The binder covered a mixed surface of helices, strands and loops on a VVA0879 family protein from Actinomycetes, where hydrophobic side chains lay among charged ones. All structures and binding effects described here were computed, and none has been checked by experiment.

Target sequence: MTATTEPRTLTQAELIVEATDRFGADPLKWAFLCPSCGDIATGQDFREALAANPRKHRSGADLTASDIVGQECIGRTLGALLKGQGKYAGRGCDWAAYGLFAGPWTITLPEGRTMHAFPLAPAA

Starting binder sequence: QPIFSMKEYNSISLDDAERYVKKVGAKYEIIEIAPGVYILKFILDGKYYEIIFRKKPHLIPNL

The two are predicted to dock like this:
């Protein structure tokens, strides 16, 4: 895993190519690695976590896997924020790519804005 | 420890920012100024702050 968590800058297109090559064409199977706790979660894992633990935007709209995959550890959906890290016993943790420790990946969007992300996990 | 940084507002969610201002006991309010655009207003150490939060783009859309 020595190269998996290193800082990288990619375009979104390059990320999609790497994910497709590594995990196949179904984005629900693309997995990201939490650099803090090492949890590896797919888009499908986030769908299931959100089904069991619904979250909402402040607008009242349901939060989807697209809102959080590659952006936060699955533990944030499963209860790590509500109970504090020291009391939480489930999978994952409270880490986010957009928190104090951004990234470690930086993704350039087509319009020129950037966003931070967790690394893609190694192939299964 | 830089727990709170105004220069990083595009790097944190509104929910995380609200959690932080609650933890430190700051007076605050949140106003939706446009669909999906919020302003967090708060007072910390006698200084007044306003941070705008916008919907983040999707890293992987249509999940």
């Amino acid at each position: 895993m020595t190269a998996t968590t290193e800082p990288r800058t990619l375009t979104q297109a390059e990320l999609i190519v790497e994910a497709t090559d590594r995990f196949g064409a179904d984005p629900l199977k693309w997995a990201f690695l939490c650099p803090s706790c090492g949890d590896i979660a797919t888009g499908q894992d986030f769908r299931e976590a959100l089904a069991a633990n619904p979250r909402k935007h402040r607008s009242g709209a349901d939060l989807t896997a697209s809102d959080i995959v590659g952006q936060e550890c699955i533990g944030r959906t499963l209860g790590a924020l509500l109970k504090g890290q020291g009391k939480y016993a489930g999978r994952g943790c409270d880490w986010a790519a957009y928190g104090l420790f951004a990234g470690p990946w930086t993704i350039t969007l087509p319009e020129g804005r950037t966003m931070h992300a967790f690394p893609l996990a190694p192939a299964a | 420890q830089p727990i709170f940084s105004m220069k990083e507002y595009n790097s944190i969610s509104l929910d995380d920012a609200e959690r932080y201002v609650k933890k430190v006991g700051a007076k605050y309010e949140i106003i939706e100024i446009a669909p999906g655009v919020y302003i967090l207003k708060f007072i910390l150490d006698g200084k007044y702050y306003e941070i705008i939060f916008r919907k983040k783009p999707h890293l992987i859309p249509n999940l």

The 63-residue minibinder began with two contact regions. Its first helix lay against the target's Tyr98 and Gly99, with binder Asp15 and Glu18 forming salt bridges to target Arg58, and binder Asp16 to target Arg76. Its C-terminal tail placed Leu59, Ile60 and Leu63 on largely hydrophobic target residues and hydrogen-bonded to the target's Gln12, Ser66 and Asp67. Each round mutated the binder alone, starting from the best design so far and being compared with it.

Round 1 put alanine in place of Leu14, lysine in place of Asp16, glutamate in place of Pro57 and aspartate in place of Leu63. The variant was predicted to bind more weakly, had no reliable placement, and was dropped. Lys16 may have been repelled by target Arg76, while Asp63 brought charge where leucine had rested on target Pro27, Leu28 and Val69.

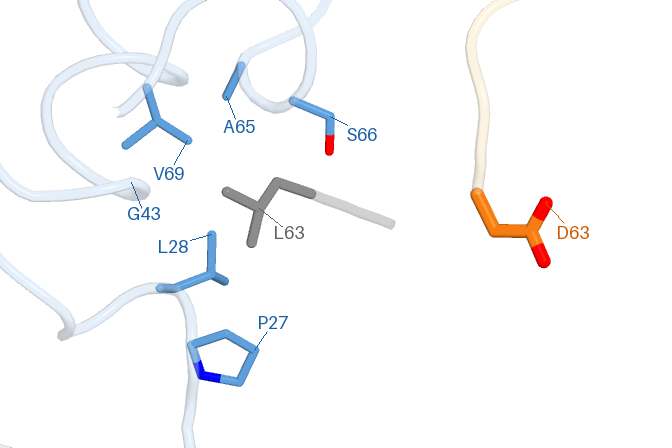
Aspartate in place of binder Leu63, overlaid on the earlier pose near target Pro27, Leu28 and Val69, with the old side chain gray, the new one orange and target residues blue. These views use one predicted model apiece and draw its polar contacts as dashes; the description keeps to bonds found in a majority of the models.

Round 2 introduced glycine in place of Ser13, isoleucine in place of Leu14 and glutamate in place of Tyr20. This design was predicted to bind much more tightly and became the best so far. Ile14 stayed against target Arg58, Gly13 only grazed target Tyr98, and Glu20 reached target Leu100. Binder Glu8 gained a salt bridge to target Arg113, while binder Ser11 lost its backbone hydrogen bond to target Gly99. The helix may have settled differently, but no single mutation could be credited.

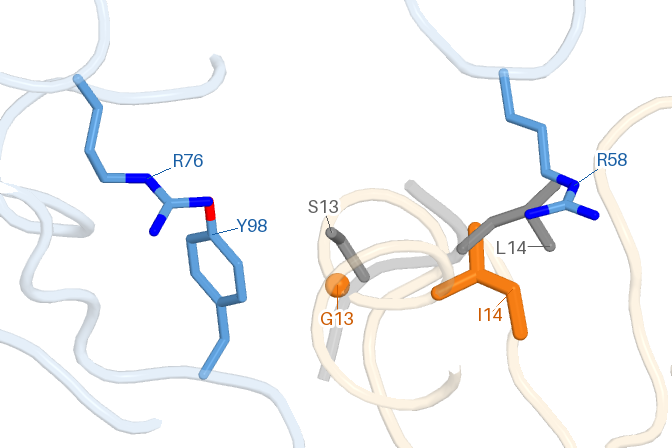
Isoleucine in place of binder Leu14 and glycine in place of Ser13, with target Arg58, Arg76 and Tyr98.

With methionine in place of Tyr9, serine in place of Asp16, glutamate in place of Leu59 and proline in place of Leu63, round 3 was predicted to bind far more weakly. Its position was uncertain. Leu59 had nestled among target Leu15, Phe32, Ile107 and Met115, probably poor surroundings for a carboxylate, and serine could not keep the salt bridge to target Arg76.

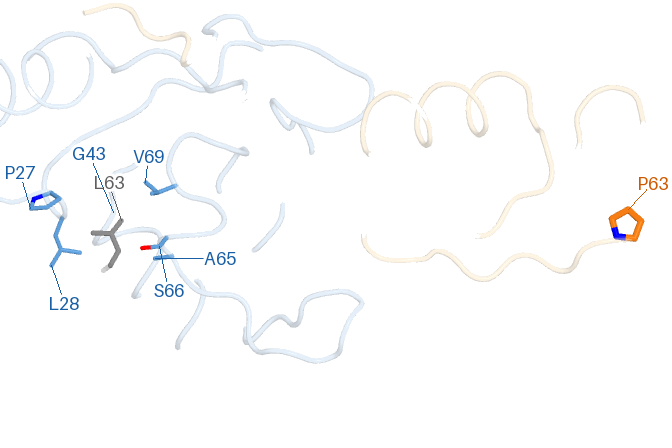
Proline in place of binder Leu63, overlaid on the earlier pose beside target Pro27, Leu28 and Ser66.

Round 4 tried lysine in place of Ile3, lysine in place of Met6 and glutamine in place of Tyr9. Predicted binding was essentially unchanged, and the mutations were not kept. Position 3 had no lasting contact either way, Lys6 gave up methionine's hold on target Thr114 and His116, and Gln9 only brushed target Gly99. Those contacts may have mattered little, or a new salt bridge from binder Lys55 to target Asp67 may have compensated.

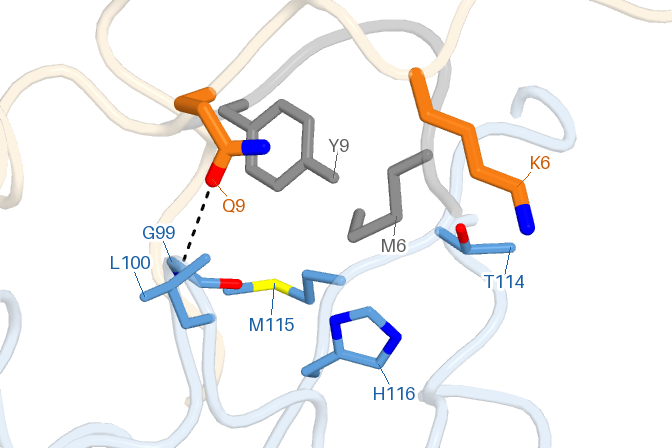
Lysine in place of binder Met6 and glutamine in place of Tyr9, with target Gly99, Thr114 and His116.

Valine in place of Ile12 and tryptophan in place of Tyr38 made up round 5. The pair was predicted to bind more tightly and was carried forward. Val12 still met target Tyr98 but exchanged target His57 and Asp67 for target Leu63 and Ile68, plausibly better company for a hydrophobic side chain. Trp38, like the tyrosine, lay against target Arg58, and binder Asn10 gained a hydrogen bond to target Gln71. Either mutation could have been responsible.

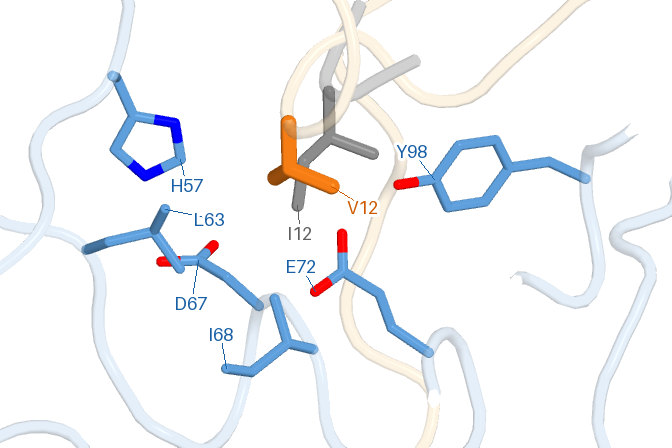
Valine in place of binder Ile12, among target His57, Leu63, Ile68 and Tyr98.

Round 6 combined glutamine in place of Arg19, glutamate in place of Arg54, phenylalanine in place of Pro57 and lysine in place of Leu59. It was predicted to bind much more weakly, with no dependable pose. Glu54 removed a positive charge near target Arg113, but any benefit may have been outweighed by charging position 59, which had rested on target Ile107 and Met115.

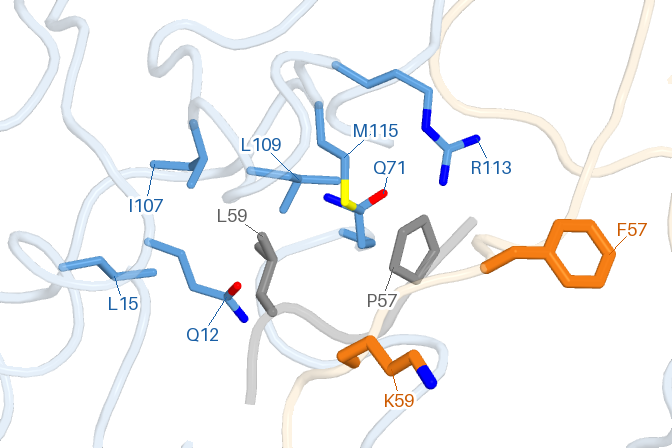
Lysine in place of binder Leu59 and phenylalanine in place of Pro57, overlaid on the earlier pose near target Ile107, Leu109 and Met115.

In round 7 came lysine in place of Arg19, phenylalanine in place of Ile30, alanine in place of Pro57 and phenylalanine in place of His58. The result was predicted to bind far more weakly and could not be placed reliably. Phenylalanine could not reproduce histidine's hydrogen bond to target Asp67, and losing the rigid proline beside target Leu109 may have loosened the tail.

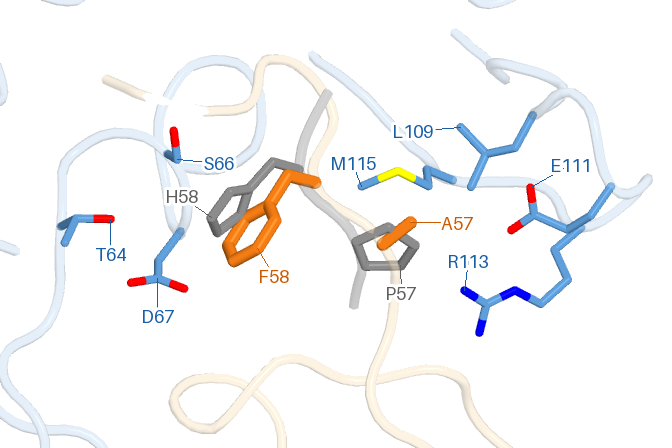
Phenylalanine in place of binder His58 and alanine in place of Pro57, with target Ser66, Asp67 and Leu109.

Round 8 used threonine in place of Ile30, glutamate in place of Pro57 and leucine in place of His58. Predicted binding was much weaker, and the pose unresolved. Again the proline and the histidine's polar ring went together, so their roles could not be separated from each other or from Ile30, which had touched target Arg58.

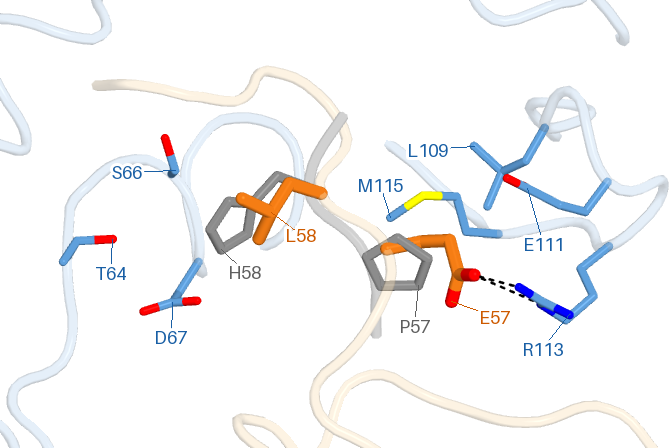
Leucine in place of binder His58 and glutamate in place of Pro57, with target Asp67, Leu109 and Arg113.

The round 9 variant carried aspartate in place of Asn10, valine in place of Ile30, phenylalanine in place of Leu59 and arginine in place of Leu63. It was predicted to bind far more weakly and had no convincing position. Phe59 was hydrophobic but perhaps the wrong shape, while Arg63 put a long, charged side chain where leucine had met target Pro27 and Leu28.

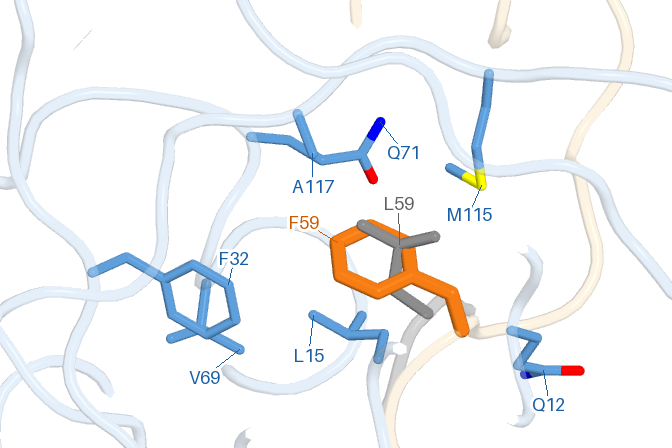
Phenylalanine in place of binder Leu59, near target Leu15, Phe32 and Met115.

Round 10 paired lysine in place of Met6 with phenylalanine in place of Tyr9, and was predicted to bind much more weakly. Position 6 had no stable contact before or after, and Phe9 still lay on target Tyr98 and Gly99. Binder Asp16 and Arg19 lost touch with target Leu81 and Leu82, respectively, but the contacts did not explain so large a drop.

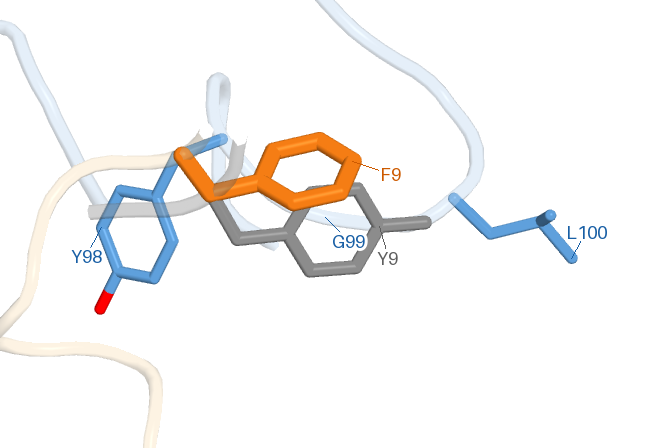
Phenylalanine in place of binder Tyr9, beside target Tyr98, Gly99 and Leu100.

Arginine in place of Lys7, glycine in place of Asn10 and aspartate in place of Leu59 followed in round 11. This variant was predicted to bind far more weakly, with its placement in doubt. Glycine lacked the side chain that had let Asn10 engage target Gln71 and Tyr98, and short, charged aspartate was probably a poor partner for target Ile107 and Met115.

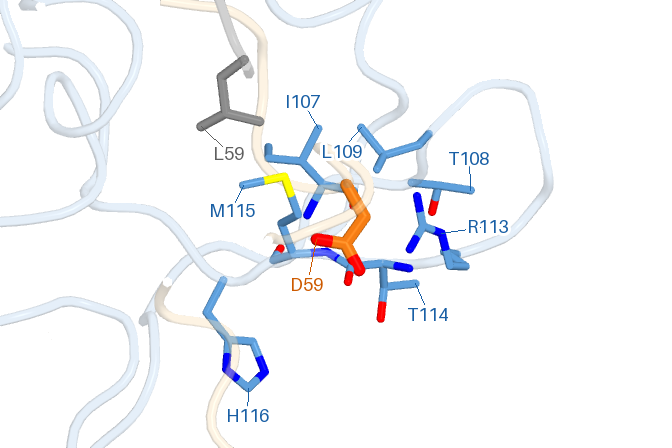
Aspartate in place of binder Leu59, overlaid on the earlier pose near target Ile107, Leu109 and Met115.

For round 12, tryptophan in place of Asn10 accompanied glutamate in place of Leu59. The design was predicted to bind much more weakly and yielded no trustworthy pose. It disturbed the same positions as round 11, plausibly costing both the hydrogen bond to target Gln71 and the tail's hydrophobic fit.

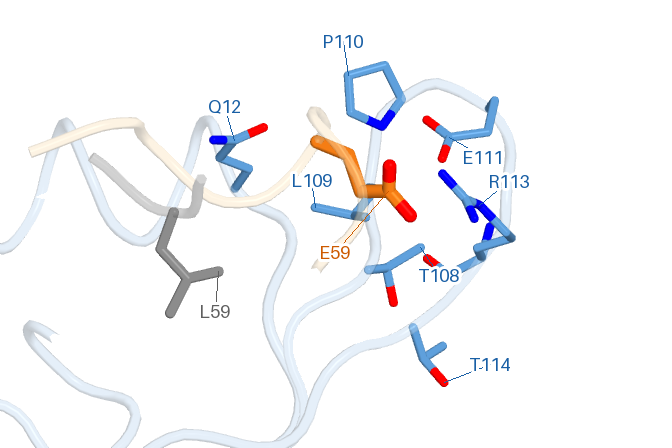
Glutamate in place of binder Leu59, overlaid on the earlier pose with target Gln12, Leu109 and Arg113.

Round 13 brought valine in place of Ile14, phenylalanine in place of Asp15, isoleucine in place of Leu59 and arginine in place of Ile60. It was predicted to bind far more weakly, and its arrangement was unclear. Phe15 could not form the salt bridge to target Arg58, and Arg60 introduced charge where isoleucine had met target Trp30, Phe32 and Val69. Either could have masked the subtler mutations.

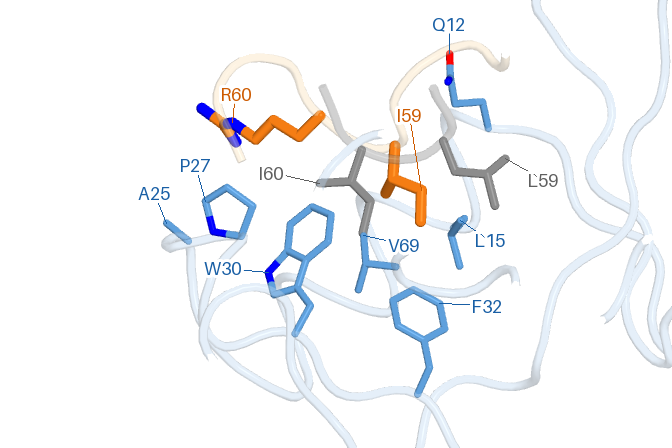
Isoleucine in place of binder Leu59 and arginine in place of Ile60, near target Trp30, Phe32 and Val69.

With glycine in place of Lys56 and methionine in place of Leu59, round 14 was predicted to bind much more weakly. Yet Met59 kept the backbone hydrogen bond to target Gln12 and extended its contacts to target Leu15, Phe32 and Ala117. Gly56 lost lysine's contact with target Met115, and binder Asn10 let go of target Gln71 and Tyr98. Those losses, or a more flexible tail, may have outweighed the broader packing.

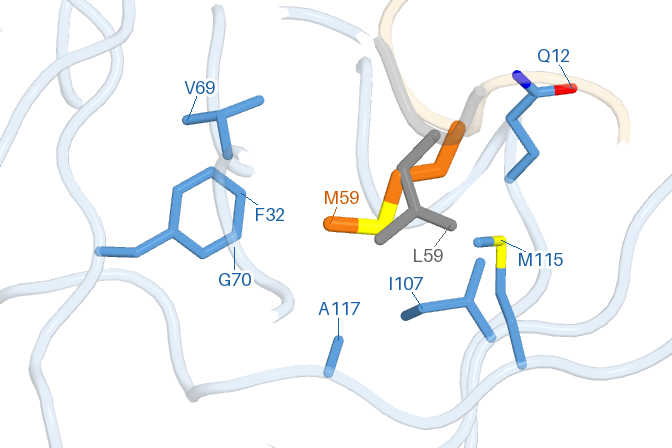
Methionine in place of binder Leu59, among target Phe32, Ile107, Met115 and Ala117.

Round 15 tested histidine in place of Gly13, serine in place of Ile30 and arginine in place of Leu59. Far weaker binding was predicted, without a credible pose. Histidine added bulk close to target Arg76 and Tyr98, and arginine probably suited leucine's hydrophobic site no better than lysine had.

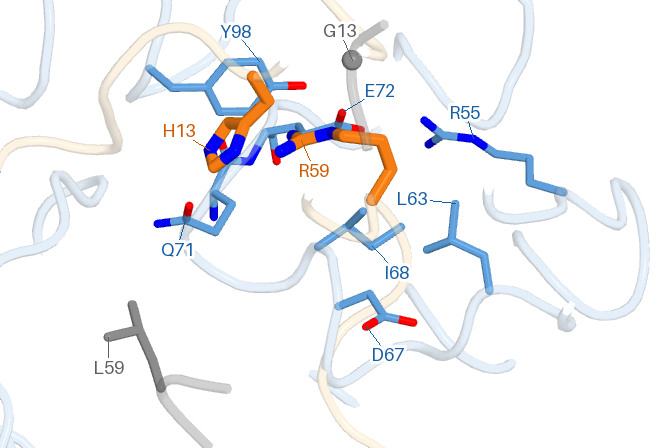
Arginine in place of binder Leu59 and histidine in place of Gly13, overlaid on the earlier pose with target Asp67, Gln71 and Tyr98.

Tyrosine in place of Ile14, tryptophan in place of Asp15 and glutamate in place of Leu59 formed round 16. The variant was predicted to bind much more weakly and could not be positioned with confidence. Large rings replaced residues that had touched or ion-paired with target Arg58, while the tail again traded leucine for a charge, so both regions may have suffered.

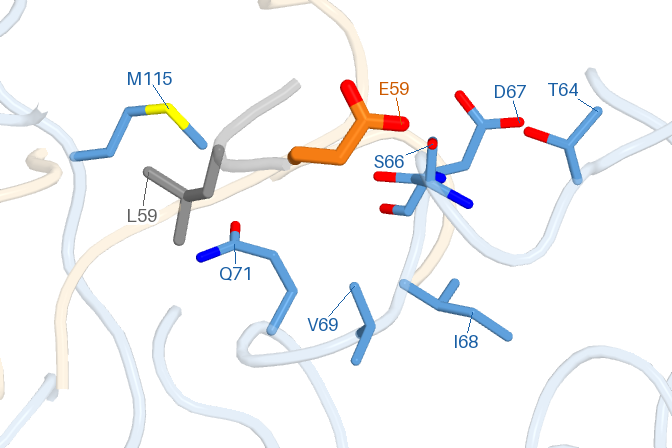
Glutamate in place of binder Leu59, overlaid on the earlier pose with target Ser66, Val69 and Met115.

Round 17 put alanine in place of Lys7, phenylalanine in place of Tyr9, lysine in place of Val24 and asparagine in place of Asp45. It was predicted to bind more tightly and became the best design so far. Phe9 kept tyrosine's contacts with target Tyr98 and Gly99, while the other mutated residues made no lasting contact, leaving the gain unexplained. Phe9 had also appeared in round 10, so its effect seemed to depend on the accompanying mutations.

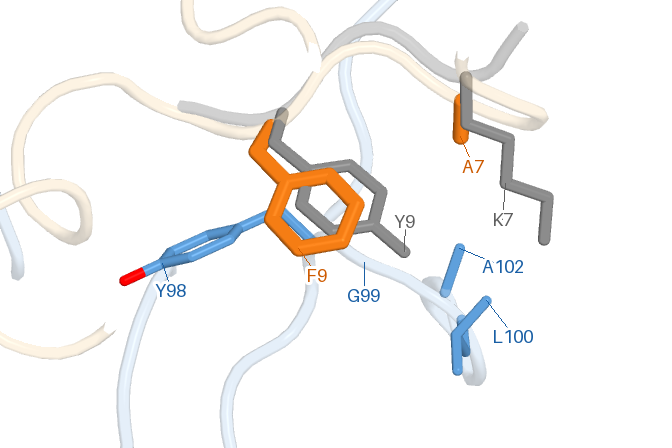
Phenylalanine in place of binder Tyr9 and alanine in place of Lys7, with target Tyr98, Gly99 and Leu100.

Round 18 introduced phenylalanine in place of Val12, proline in place of Asn62 and isoleucine in place of Leu63. This design was predicted to bind far more weakly. Phe12 lost contact with target Ile68 and the backbone hydrogen bond to target Arg55. Pro62, which has no backbone NH, lost the hydrogen bond to target Ser66. Ile63 still touched target Pro27 and Leu28 but no longer engaged target Arg47, Ala65, Ser66 or Val69, suggesting that shape mattered as well as hydrophobicity.

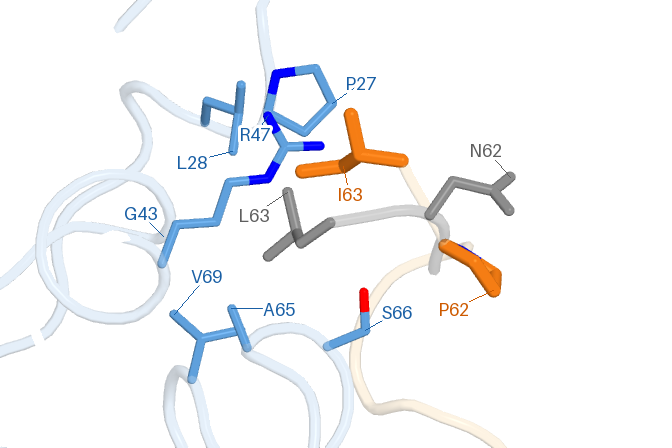
Isoleucine in place of binder Leu63 and proline in place of Asn62, with target Pro27, Leu28, Arg47 and Ser66.

The best design overall came from round 17 and combined the mutations of rounds 2, 5 and 17. It had a confidently modeled interface and was predicted to bind far more tightly than the start.

Final binder sequence: QPIFSMAEFNSVGIDDAEREVKKKGAKYEIIEIAPGVWILKFILNGKYYEIIFRKKPHLIPNL

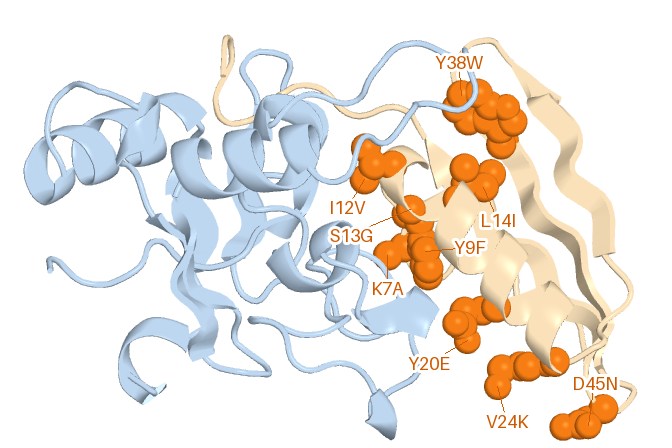
The whole final complex, with the target pale blue, the binder pale orange and side chains that differ from the start as orange spheres.

The predictions favored an intact binder tail, with Leu59 on target Ile107 and Met115, Ile60 on target Trp30, Phe32 and Val69, and Leu63 on target Pro27 and Leu28. Binder Pro57 rested on target Leu109, His58 supplied a hydrogen bond to target Asp67, and the tail's backbone bonded to target Gln12 and Ser66. Toward the binder's N-terminus, they favored an aromatic ring at 9 by target Tyr98, asparagine at 10 for target Gln71, a small hydrophobic residue at 12 and acids at 15, 16 and 18 facing target arginines, with binder Ile14 and Trp38 against target Arg58.

Designs that put charge at binder positions 59, 60 or 63, removed the acids at 15 or 16, or replaced Pro57 or His58 were all predicted to bind more weakly, as were those with hydrophobic substitutes at 59 or 63. Because mutations always came in groups, these preferences remained inferences from combinations.